# Reading a minibinder interface with a DUF4262 protein

The starting design is a 66-residue minibinder, and its target is a DUF4262 domain-containing protein from Sphingomonadaceae. Every structure here is predicted, and every binding outcome is computed from those structures rather than measured.

Target sequence: MRDEDWDVAGHEQQILENIEEFGCHITVVSPPDDDEPEDDPYDDEIEPEFDDDDEDQERFAYSVGFTKTVKQPEVIVFGFSTELSAAVINGLLDMCREGLVMEDWKEIDGLLKGHRCVLREVEPECIVPFYFNSAIWFAEHETGRDLTRAMQLVWPGVDDGLFPWDKGCSELVRELQPPLYRTSLNS

Starting design: PRQVSLNGYLEWIFRQAAIAVMNGELTNEEKEELLRVLKELAKEEGAYEFRGMYKWIEKLVERKMQ

This is the structural model for those sequences.
Amino acid sequence: MRDEDWDVAGHEQQILENIEEFGCHITVVSPPDDDEPEDDPYDDEIEPEFDDDDEDQERFAYSVGFTKTVKQPEVIVFGFSTELSAAVINGLLDMCREGLVMEDWKEIDGLLKGHRCVLREVEPECIVPFYFNSAIWFAEHETGRDLTRAMQLVWPGVDDGLFPWDKGCSELVRELQPPLYRTSLNS
Amino acid sequence: PRQVSLNGYLEWIFRQAAIAVMNGELTNEEKEELLRVLKELAKEEGAYEFRGMYKWIEKLVERKMQ
């Protein structure tokens, strides 16, 4: 395949402009024909989905540009609406501007009402285009090298405060958040 | 909102293609046709940033060819 087939560059300019203007770009990945979920886990009203097709369909968002603008890893979050994903990613960006250093198991207060989140280090084998396509492109564009670090923001169940690694965590909380980080049973 | 990518659905489509390849659901001919279709789709949408993802899927296909 010839590289000249890929000379259309319009979408990359949006990414670069957003990084310059906002401090990061946010890429959202959602199923085709999907509307914004009405059942954000941290909405005042949570409406369960009864469609079994969703078990194979991951919804997530990730940052592009943290490595340049705040010298921190990029962040991925699963299972939130576009609006909530953007709010938490921008909240993390602001926290990094104020001195947050992202590391495995870091507790983050102030992103969600009533609960802390936890940052987990993404395993190197999960830093692939499947999850981080635009961030990998940006890292190569800026430095000539691959993206080497990313963080997953993990949120707990709204009612019980249990994280996916906690005994008794609901299936919904776990299914919405595939672990890209090392789990104690599998590593 | 300009900060958020409008290409999320295209990346989702590429992800579903990769899953089908990894799961062994496709013949070799279907894998090659899939690659052709993904390339044309990215070209029509002007989504050059998917070059890396296309090449990653191409490598998945090569590993699964019989």

The binder has three helices and an N-terminal loop, which pairs backbone to backbone with a target strand at Ile26. Helix 1 lies across target Val29 to Pro32 and Phe130. Helices 2 and 3 gather around target Trp6, and helix 3 also reaches target Pro129 and Asn133.

Each mutant is made from, and compared with, the best design so far, called the parent sequence.

## Y9E

Y9E renders the binder neither more nor less potent in predicted binding. Binder Tyr9, in helix 1, has no steady target contact. The glutamate rests against target Pro32, while some contacts with target Trp6 and Asp3 disappear elsewhere. The mutation is not kept.

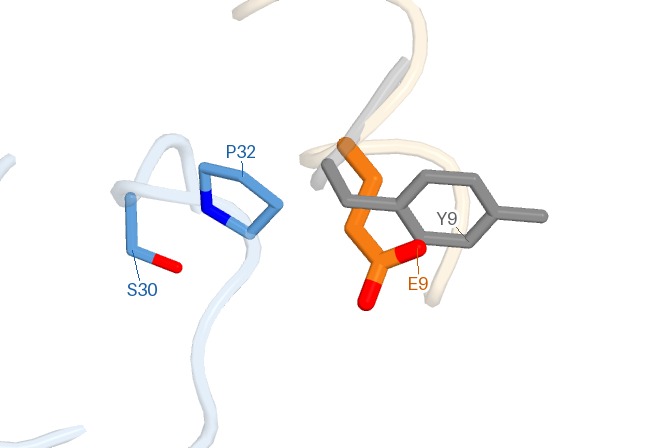
Y9E beside target Ser30 and Pro32, with the old side chain gray, the new one orange and target residues blue. In every panel, a dashed line is a polar contact in that particular model; the text counts only contacts that most of the models share.

## A18L + Y54R

A18L + Y54R greatly weakens predicted binding. In the parent sequence, Ala18 of helix 1 touches target Phe130, and Tyr54 of helix 3 touches target Trp6. The mutant cannot be placed reliably on the target and is discarded. Leucine may crowd a tight space, or arginine may be a poor substitute for an aromatic ring, but the two effects are not separated.

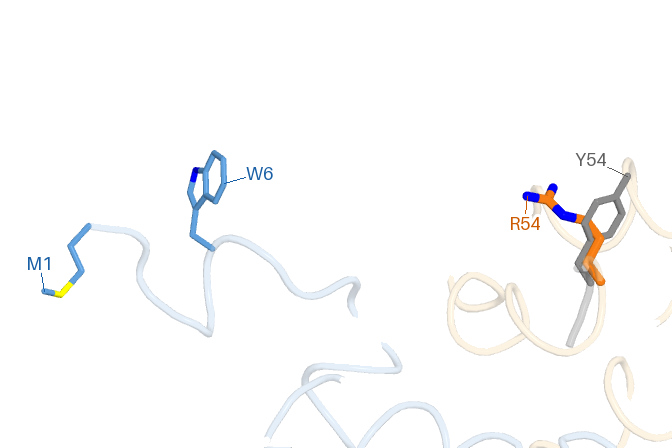
Y54R with target Met1 and Trp6.

## E45K

With E45K, predicted binding goes up sharply. Binder Glu45, in helix 2, has no steady contact, and the lysine only grazes target His11, so direct contact explains little. Nearby, binder Gly46 gains a backbone hydrogen bond to that histidine, and binder Glu11 and Tyr48 now meet target Tyr62 and Arg2, respectively. The target is acidic overall, so reversing a negative charge may ease the approach. This mutant becomes the parent sequence.

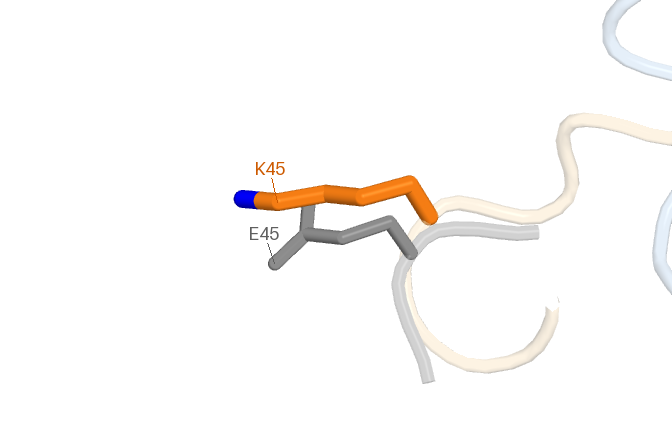
E45K, with no target residue close enough to draw.

## E49N + M53L

For E49N + M53L, the prediction is reduced binding. Both positions lie in helix 3. Binder Glu49 hydrogen-bonds to target His11 and touches Ile15, despite sitting near the like charge of target Glu12. Asparagine removes that repulsion and bonds to target Ser134, but gives up His11 and Ile15. Binder Leu53 retains methionine's contacts with target Pro129 and Asn133. Neither mutation can be blamed alone, and both are dropped.

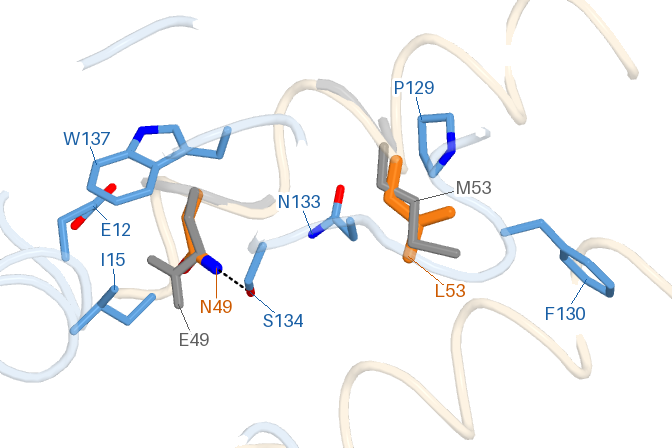
E49N + M53L among target Glu12, Ile15, Pro129, Asn133, Ser134 and Trp137.

## S5H + G46W

The S5H + G46W mutant is predicted to bind far less strongly than the parent sequence. Both are loop positions. Binder His5 trades serine's contacts with target His25 and Thr27 for His11 and Val28, and the binder shifts. Binder Trp46 loses glycine's backbone bond to target His11 and finds no steady partner. Glycine permits backbone shapes that larger residues resist, which may contribute. The pair is not kept.

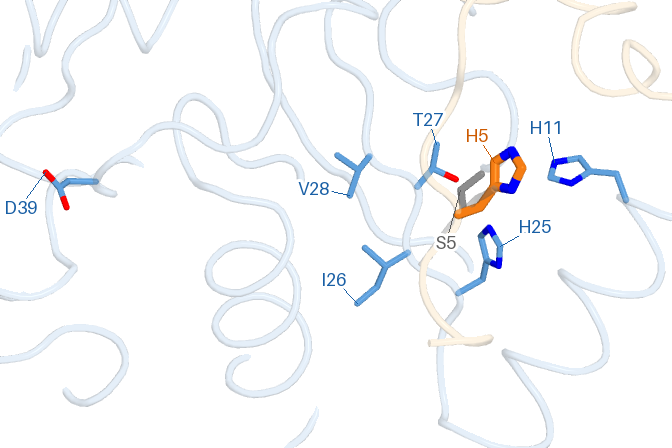
S5H near target His11 and the strand from His25 to Val28.

## L6G + E11Q

L6G + E11Q, in helix 1, improves modelled binding. Binder position 6 only brushes the target as either leucine or glycine. Binder Gln11 keeps glutamate's contacts with target Val29 and Tyr62 and adds hydrogen bonds to the target backbone at Pro129, Phe130 and Tyr131. An amide can donate hydrogen bonds to backbone carbonyls, whereas a carboxylate cannot. That is a plausible explanation, though E11Q is not tested alone. Both mutations are carried forward.

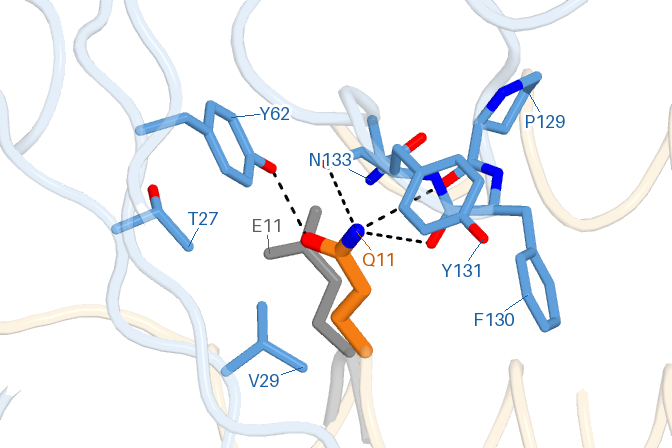
E11Q with target Val29, Tyr62 and Pro129 to Tyr131.

## Y54W

Y54W leaves the binder's predicted potency about the same. Either ring at this helix 3 position lies against target Trp6, so the larger one appears to fit without adding anything. The parent sequence keeps tyrosine.

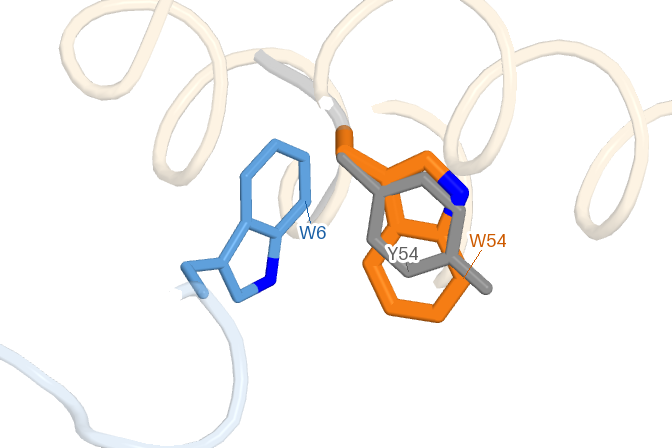
Y54W beside target Trp6.

## Y9E + E49N

Y9E + E49N leaves computed binding essentially as it is. Binder position 9 touches target Pro32 before and after, and binder Asn49 again exchanges target His11 and Ile15 for Ser134. This tolerance casts suspicion on M53L in the earlier pair, although the parent sequence and the partner mutation both differ. Neither change is kept.

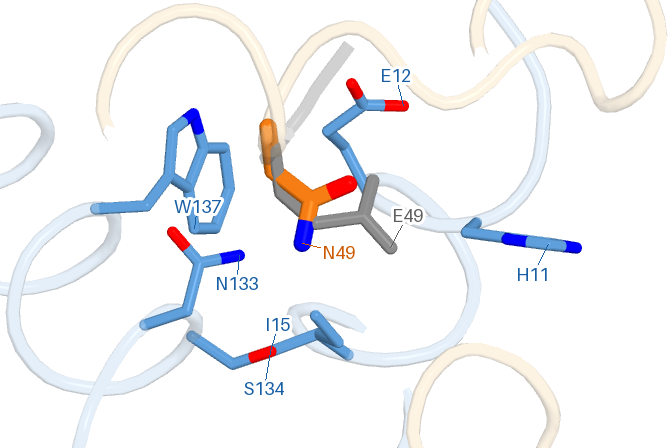
E49N among target His11, Glu12, Ile15, Asn133, Ser134 and Trp137.

## V4L + R15P

With V4L + R15P, predicted binding falls steeply. Binder Val4, in the N-terminal loop, touches target Ile26 and Val28, while binder Arg15 forms a salt bridge with target Glu58 and lies against Phe60 and Phe130. The mutant has no dependable bound arrangement and is discarded. Proline lacks the backbone NH that a helix relies on, so disruption of helix 1 is the likelier cause, though leucine is not cleared.

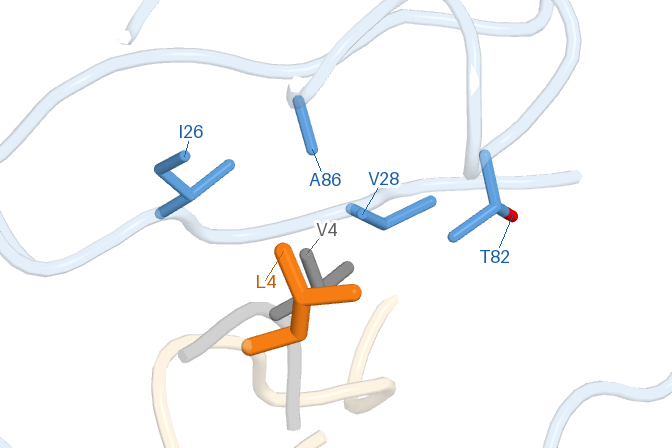
V4L with target Ile26, Val28, Thr82 and Ala86.

## V4F + N7D

For V4F + N7D, the prediction is enhanced binding. Binder Phe4 keeps valine's contacts with target Ile26 and Val28 and extends to Thr82 and Ala86. In helix 1, Asn7 bonds to target His11, whereas Asp7 touches target Ile15 and hydrogen-bonds to His25, Thr27 and Ser134. The ring covers more surface and the carboxylate suits a cluster of hydrogen-bond donors, so either or both may help. Both enter the parent sequence.

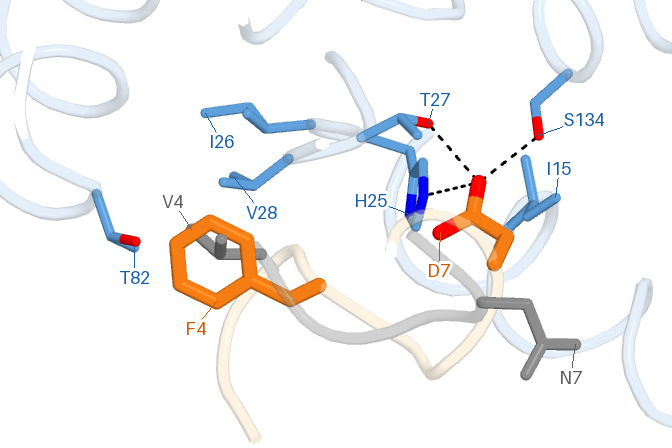
V4F + N7D with target Ile15, His25 to Val28, Thr82 and Ser134.

## D7N + Q11E

The D7N + Q11E mutant is expected to bind far less strongly than the parent sequence. Both mutations restore starting residues. Binder Asn7 loses the bonds to target His25, Thr27 and Ser134, and binder Glu11 loses those to the target backbone at Pro129 to Tyr131. Because binder Phe4 and Gly6 remain, this supports the value of Asp7 and Gln11 as a pair, without dividing the credit. The reversal is not kept.

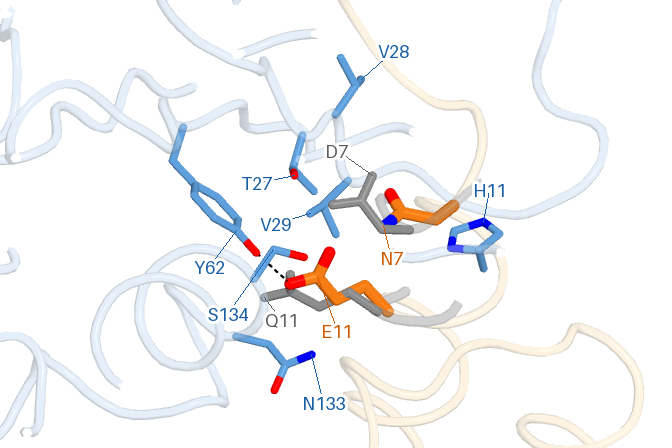
D7N + Q11E near target His11, Thr27, Val29, Tyr62, Asn133 and Ser134.

## R2W

R2W hardly moves predicted binding. Arginine and tryptophan alike only skim target Phe22 from the N-terminal loop, suggesting that this side chain contributes little. Arginine stays.

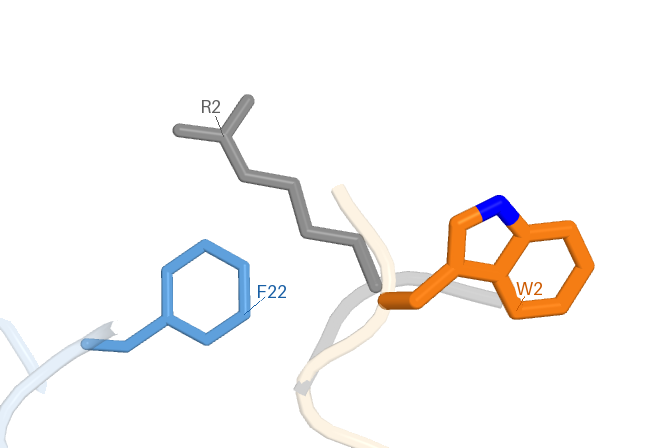
R2W beside target Phe22.

## R15K

R15K renders the binder about equally potent in the prediction. Binder Lys15, in helix 1, still touches target Phe130, but loses arginine's bond to that residue's backbone, the salt bridge to target Glu58 and the contact with Phe60. These interactions appear dispensable, which fits the idea that proline here harms the helix itself. Lysine is not adopted.

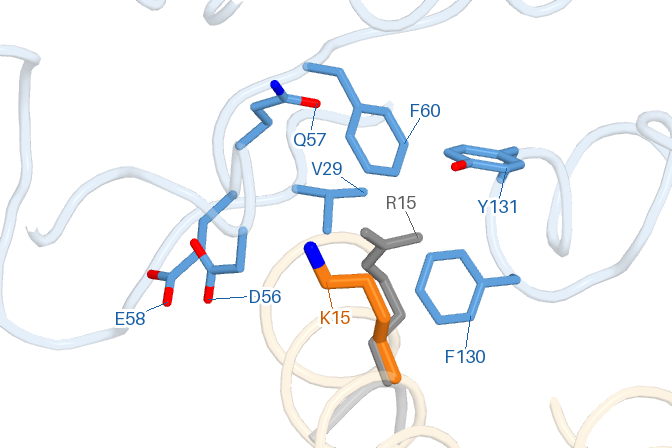
R15K with target Glu58, Phe60, Phe130 and their neighbours.

## R2T + W12I

R2T + W12I leaves modelled binding much as it is. Binder Thr2 makes only glancing contacts. In helix 1, Ile12 covers the same stretch as tryptophan, target Val29 to Pro32, so a smaller hydrophobic side chain seems sufficient. The parent sequence is unchanged.

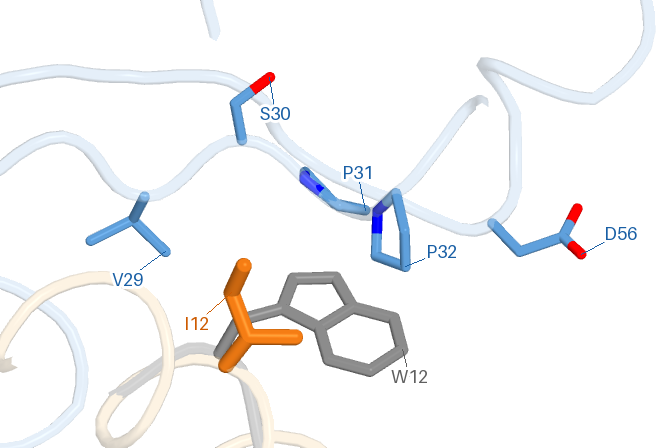
W12I with target Val29 to Pro32 and Asp56.

## Q16K + K45H

With Q16K + K45H, predicted binding stays roughly put. Binder position 16, in helix 1, moves its light contact from target Asp56 to Gln57, and binder His45 grazes target His11 as lysine does. Histidine is mostly neutral, so the earlier gain at position 45 may owe more to removing glutamate than to adding a positive charge, although the new Lys16 could be compensating. Neither mutation is kept.

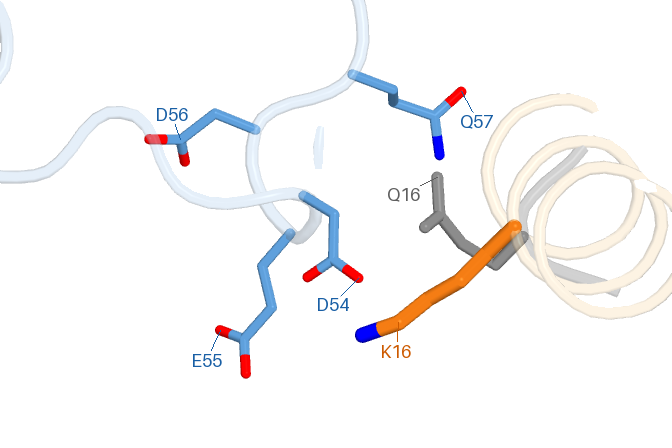
Q16K near target Asp54 to Gln57.

## The final design

The best design carries V4F + L6G + N7D + E11Q + E45K. It is predicted to bind far better than the starting design, and its interface is modelled with confidence.

Final sequence: PRQFSGDGYLQWIFRQAAIAVMNGELTNEEKEELLRVLKELAKEKGAYEFRGMYKWIEKLVERKMQ

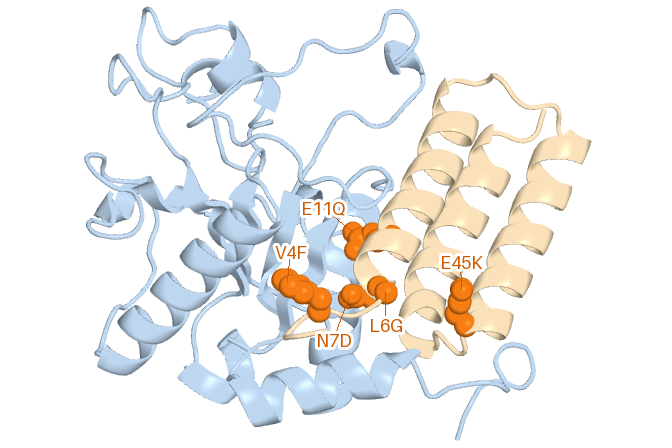
The final complex, with the target pale blue, the binder pale orange and side chains that differ from the start as orange spheres.

## What this target wants from a binder

The predictions favor a well-matched polar pair in helix 1: an aspartate at position 7 facing target His25, Thr27 and Ser134, and a glutamine at position 11 donating to the target backbone around Phe130. Alongside these, the best model pairs binder Gln3 with the target strand and places a large hydrophobic ring at position 4, over target Ile26 and Val28.

Nonpolar contacts surround this polar center. Binder position 12 accepts tryptophan or isoleucine, and position 54 accepts tyrosine or tryptophan against target Trp6. Elsewhere, lysine is favored at binder position 45, with histidine apparently tolerated. Position 15 takes arginine or lysine, and positions 2 and 9 are permissive.

The predictions argue against glutamate at binder position 45 and against Asn7 together with Glu11. Proline in helix 1, bulkier residues at binder Ser5, Ala18 or Gly46, leucine at 53 and arginine at 54 also call for caution, though each is seen only alongside another mutation.